# A helical minibinder against a YdhG-like domain

The starting design is a 65-residue minibinder with three helices, set against a YdhG-like domain-containing protein from Haloferacales. Its first helix makes most of the contacts, helped by the N-terminal loop and the second helix.

Target sequence: MTNSAYYDEELAGELRSAVAGVVTEWPGVAETETFGCPSFTADGTLFAVVATQGLALTQLPDDEKKAFAEAYPTESFAPGERRVDSWVVVPRDAAPDDVDGLVSFLRASYESARGE

Starting binder sequence: PSAFDHMPVDDAIQAIYVFIEDANAKEIEELIRVVRRLLRRARSRRQRRELRRLLRRLRRLRRQQ

On helix 1, binder Ala15, Val18 and Phe19 meet an aromatic patch formed by target Tyr6, Phe35, Phe77 and Trp87. Polar side chains on the same helix follow the target loop from Pro79 to Ser86, while helix 2 leans against target Phe35. The structures and outcomes are all predictions, with no measured affinities behind them. Each round makes one or more substitutions in the current lead, the best design up to that point, and is judged against it.

## Helix 1 and the target loops

The first round makes D11L, replacing a binder aspartate that hydrogen-bonds to target Ser86. The variant underperforms the starting design in silico by a wide margin and is dropped. No reliable binding pose emerges, but leucine cannot make that side-chain hydrogen bond, so it probably removes a polar anchor.

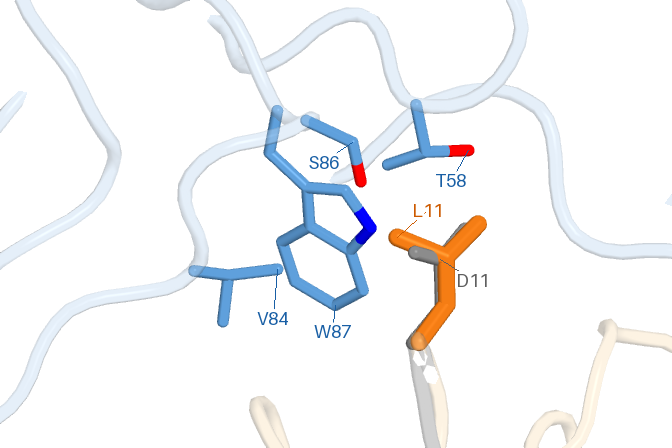
D11L laid onto the earlier design's pose, with the old side chain gray, the new one orange, and target Thr58, Val84, Ser86 and Trp87 blue. These views use one predicted model apiece and draw its polar contacts as dashes; the discussion ignores those that don't recur across predictions.

Further along helix 1, Y17E replaces a tyrosine that rests against target Arg82. This one outperforms the starting design in silico and becomes the current lead. Binder Glu17 only grazes the arginine in this model, so the likely benefit is electrostatic: a negative charge now sits beside target Arg82, which also has binder Arg57 nearby.

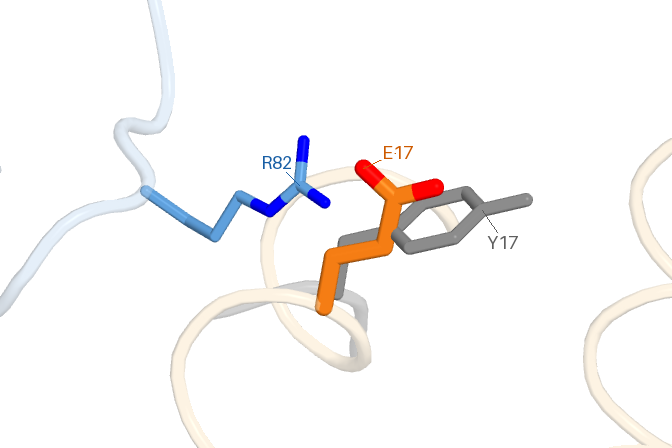
Y17E beside target Arg82.

E21H changes a binder glutamate that lies close to the like charge of target Glu81 and, in the starting design, hydrogen-bonds to the backbone of target Glu81 and Arg82. In silico it underperforms, and Glu21 stays. The variant cannot be placed with confidence; perhaps the glutamate's fit to the loop backbone is worth more than the repulsion costs.

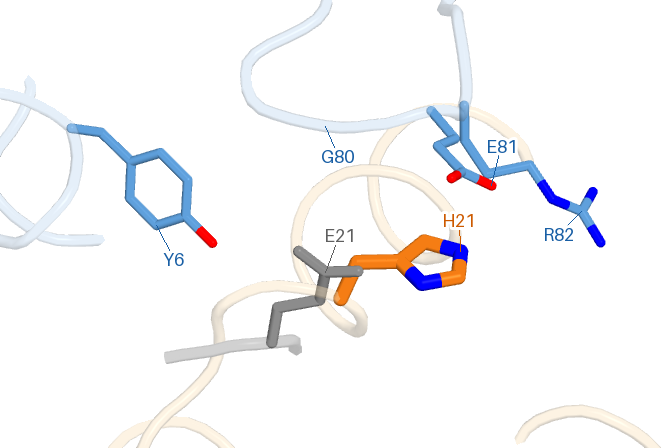
E21H with target Tyr6, Gly80, Glu81 and Arg82.

Next door, D22M replaces a binder aspartate that touches target Ala5. The result is about level with the current lead in silico, and the substitution is not kept. Methionine reaches target Tyr6 as well as Ala5, so the added contact either is worth little or is offset by losing a polar group.

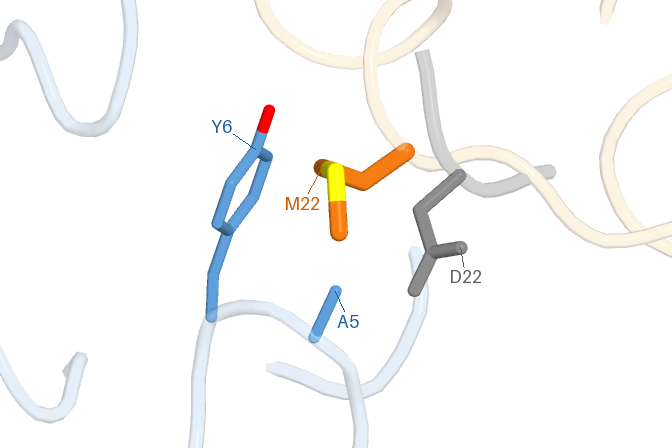
D22M beside target Ala5 and Tyr6.

## The binder's N-terminal loop

F4Y adds a hydroxyl to a binder ring that lies against target Phe35. The variant underperforms in silico and is set aside. Tyr4 still meets Phe35, and binder Ala15 now does too, but binder Phe19, Asp22 and Glu27 lose touch with target Thr34, Ala5 and Phe35, respectively. Accommodating the hydroxyl seems to shift how the whole binder sits.

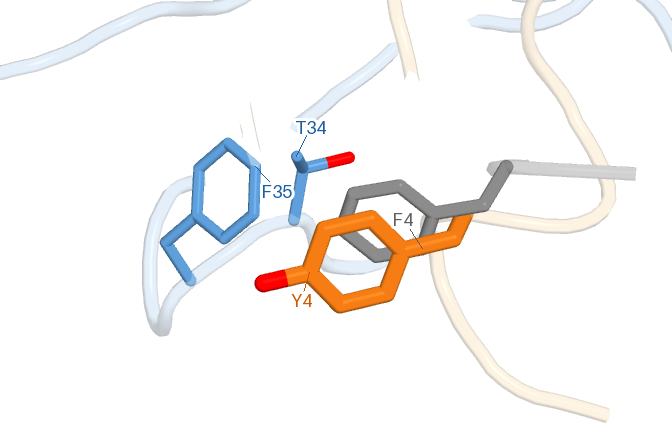
F4Y with target Thr34 and Phe35.

Binder His6 hydrogen-bonds to the backbone of target Gly44 and touches Thr45, and H6N exchanges its ring for an amide. Asparagine outperforms histidine in silico and is carried forward. It makes the same contacts, so these do not explain the gain, though a smaller side chain may form the bond more comfortably.

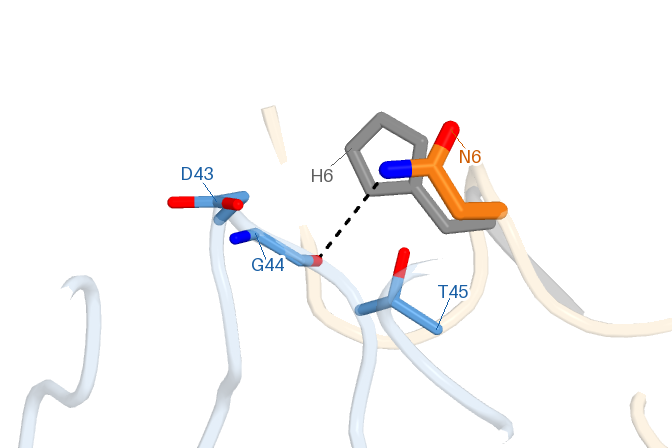
H6N near target Asp43, Gly44 and Thr45.

## Along helix 1 and the loop leading into it

A15W puts the largest side chain where a binder methyl group meets target Trp87. It underperforms heavily in silico, and alanine is retained. There is no dependable pose to inspect, but the simplest reading is steric: the helix lies close to the target here, leaving little room for a second indole ring.

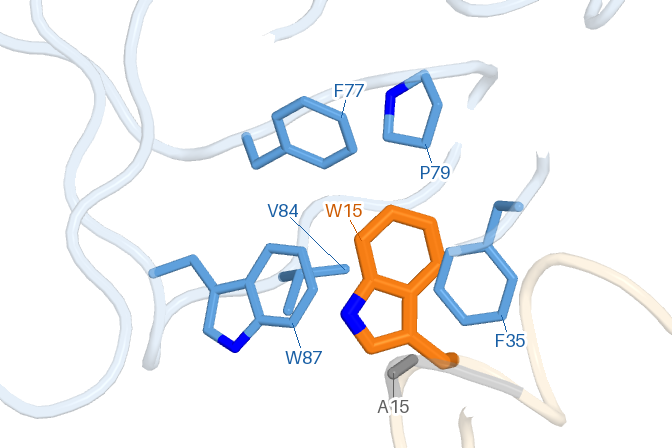
A15W among target Phe35, Phe77, Pro79, Val84 and Trp87.

D11H returns to the binder aspartate bonded to target Ser86, this time with a polar replacement. The variant underperforms the current lead by a long way in silico and is discarded. Like the leucine variant, it has no trustworthy pose. Histidine can form hydrogen bonds, which suggests that the site depends on aspartate's charge or compact shape as well.

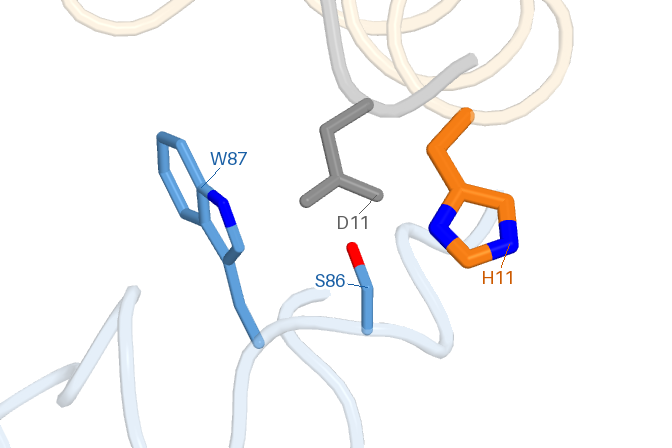
D11H beside target Ser86 and Trp87.

In the current lead, binder Asp22 touches target Ala5 and also hydrogen-bonds to its backbone. D22L, which makes this side chain nonpolar, underperforms in silico and is not adopted. Leucine contacts target Ala5 and Tyr6, but the hydrogen bond is gone and binder Val18 loses its packing against Tyr6. The branched side chain may gain its contact at a neighbour's expense.

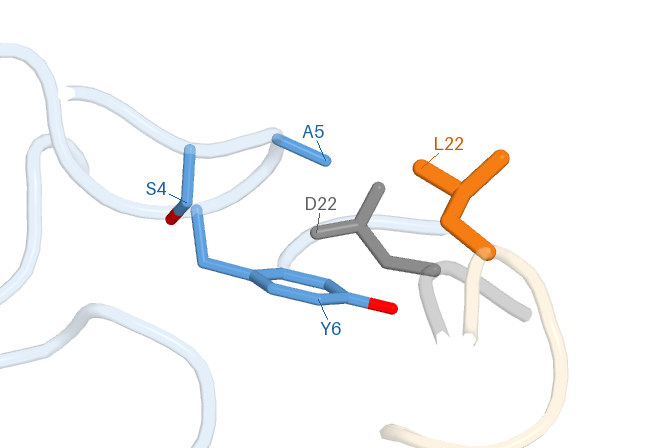
D22L with target Ser4, Ala5 and Tyr6.

P8A replaces a binder loop proline that has no persistent contact with the target. The two designs perform about equally in silico, so proline remains. Alanine makes no lasting contact either, and the rigidity of the proline ring appears to matter little here.

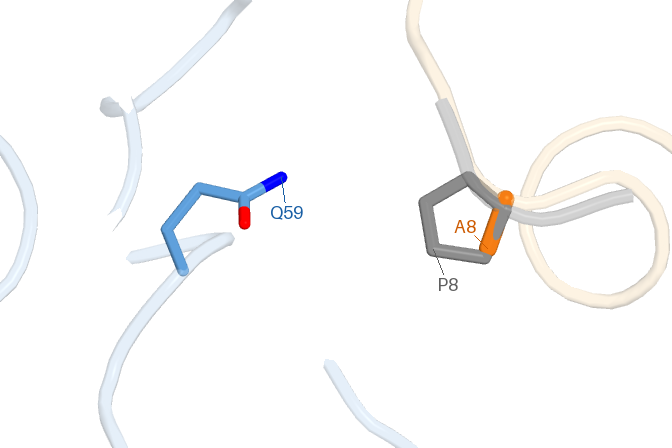
P8A shown with target Gln59.

With D22R, the binder aspartate that touches target Ala5 and bonds to its backbone gives way to a long, positive side chain. This outperforms the current lead in silico and takes its place. Arg22 lies against target Ala5 and Tyr6, and binder Glu30 picks up a contact with target Phe35. Methionine and leucine reach Ala5 and Tyr6 without benefit, so the gain may come from arginine's charge on a generally acidic target, or from the altered seating of helix 2.

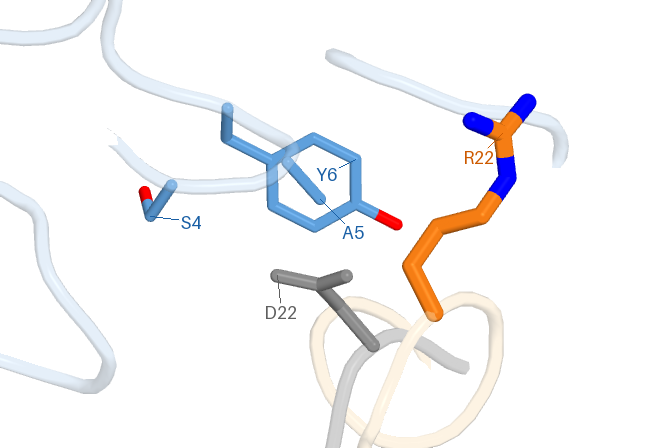
D22R with target Ser4, Ala5 and Tyr6.

## The flanks at target Phe35 and Asp85

On helix 2, E30T shortens the glutamate that now touches target Phe35. In silico the substitution underperforms, leaving Glu30 in place. Threonine makes no stable target contact, and binder Val18 again loses its packing with target Tyr6. A short, β-branched side chain probably lacks the reach, and it is also less suited to a helix.

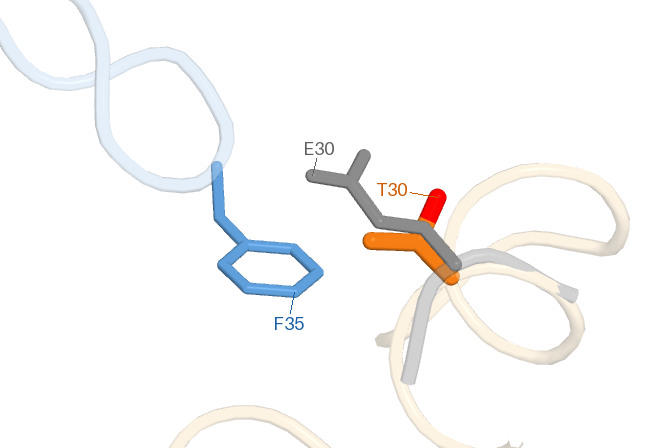
E30T near target Phe35.

Q14K alters a helix 1 glutamine that lies against target Val84 and Asp85, hydrogen-bonding to both the backbone and side chain of Asp85. Lysine underperforms severely in silico and is rejected. The model offers no convincing pose, despite the possibility of a salt bridge. Glutamine's amide can both donate and accept hydrogen bonds, whereas lysine's amine only donates, and that difference plausibly matters here.

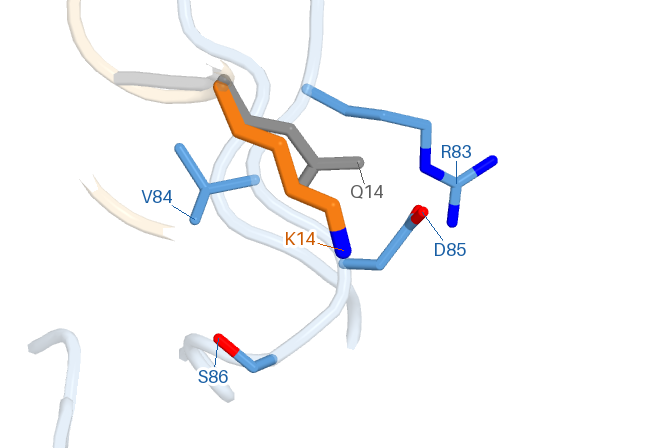
Q14K laid onto the earlier design's pose, with target Arg83, Val84, Asp85 and Ser86.

Back on helix 2, V34I adds one carbon to a valine that has no consistent contact with the target. The variant outperforms in silico and becomes the current lead. Ile34 reaches target Phe35, joining binder Glu27, Glu30 and Leu31 around the ring. The extra carbon likely fills a small hydrophobic gap.

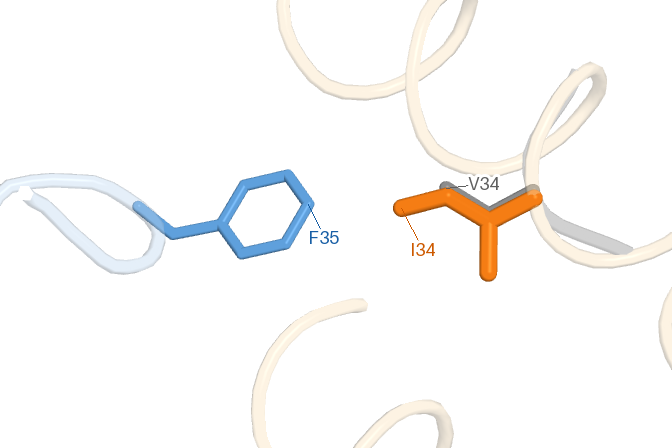
V34I near target Phe35.

## Across the loop and helices

The next round combines F4L, D11E and R22Y. Beforehand, binder Phe4 touches target Thr34 and Phe35, binder Asp11 bonds to target Ser86, and binder Arg22 rests against target Ala5 and Tyr6. Together the substitutions greatly underperform in silico, and the set is dropped.

Leu4 only brushes target Phe35, Glu11 bonds to target Trp87 instead of Ser86, and Tyr22 keeps arginine's partners while adding a backbone hydrogen bond to target Tyr6. Elsewhere, binder Phe19 gains a backbone bond to Tyr6 and binder Glu21 meets target Gly80, but binder Met7 leaves target Trp87. Given the earlier results at position 11, D11E is a reasonable suspect, although this round cannot isolate it.

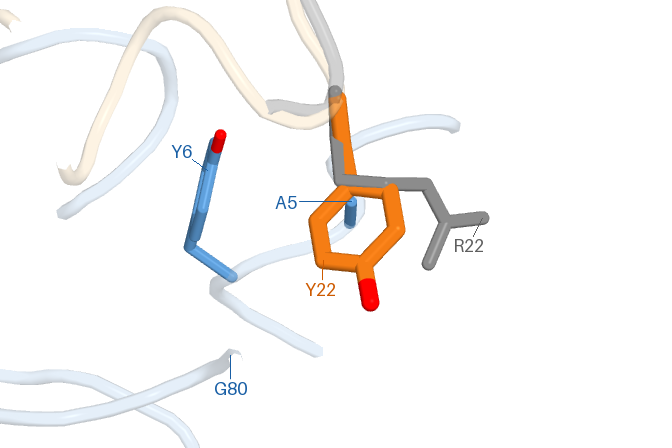
R22Y with target Ala5, Tyr6 and Gly80.

N6L, Q14I and E27R also arrive together. They replace the binder asparagine bonded to target Gly44 and touching Thr45, the glutamine engaged with target Val84 and Asp85, and a glutamate against target Phe35. This combination underperforms sharply in silico and is not kept. Its pose is uncertain. Losing hydrogen-bonding amides at both positions 6 and 14 is a plausible cause, but the reversed charge at 27 could contribute.

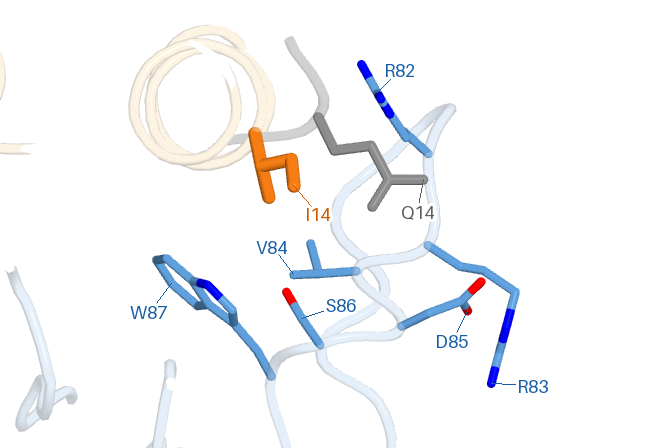
Q14I beside target Arg82, Arg83, Val84, Asp85, Ser86 and Trp87.

Another round brings together A3P, F4L and I20M. Binder Ala3 touches target Leu46, binder Phe4 meets target Thr34 and Phe35, and Ile20 on helix 1 has no regular target partner. The trio outperforms the current lead in silico, and all three are kept. Pro3 holds the Leu46 contact, Leu4 lightly touches target Thr34, Phe35 and Trp87, and Met20 still finds no steady partner. Proline may stiffen the loop, but the contacts do not explain the gain and no single substitution can claim it. F4L, present in both a losing and a winning set, is at least tolerated in this one.

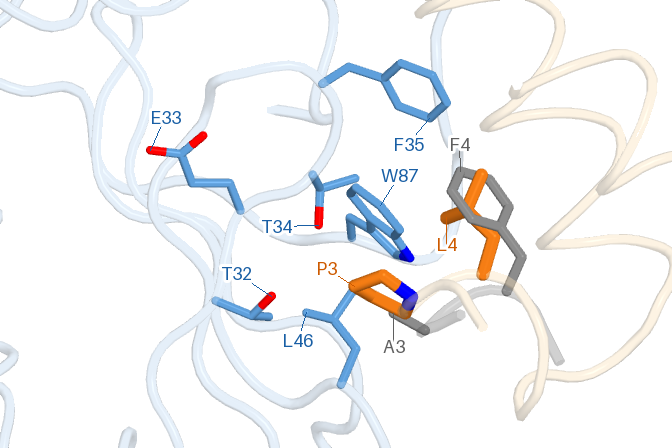
A3P and F4L with target Thr32, Glu33, Thr34, Phe35, Leu46 and Trp87.

## The interface as a whole

That variant is the best of the run, carrying A3P, F4L, H6N, Y17E, I20M, D22R and V34I. It far outperforms the starting design in silico, and its confidently predicted interface includes a salt bridge between binder Glu17 and target Arg82.

Final binder sequence: PSPLDNMPVDDAIQAIEVFMERANAKEIEELIRIVRRLLRRARSRRQRRELRRLLRRLRRLRRQQ

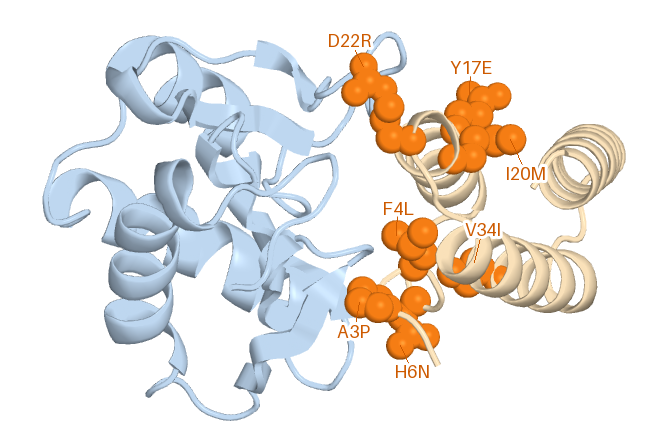
The whole final complex, with the target pale blue, the binder pale orange and the side chains that differ from the start as orange spheres.

The predictions favor a binder with a close-fitting hydrophobic centre and specific polar anchors. At the centre, that means a small residue at binder position 15 against target Trp87, alongside Val18 and Phe19, which contact the aromatic patch broadly but are untested by substitution. Along the target's Pro79 to Ser86 loop, the preferred binder residues are Asp11, Gln14, Glu17 and Glu21.

Around the edges, the models favor asparagine at binder position 6 for the backbone of target Gly44, arginine at 22 beside target Ala5 and Tyr6, and side chains long enough to reach target Phe35, such as binder Glu30 and Ile34. They disfavor great bulk at 15, tyrosine at 4, histidine at 21 and leucine at 22. Above all, they argue for keeping binder Asp11 and Gln14, since every variant that changes either is predicted to bind much less well.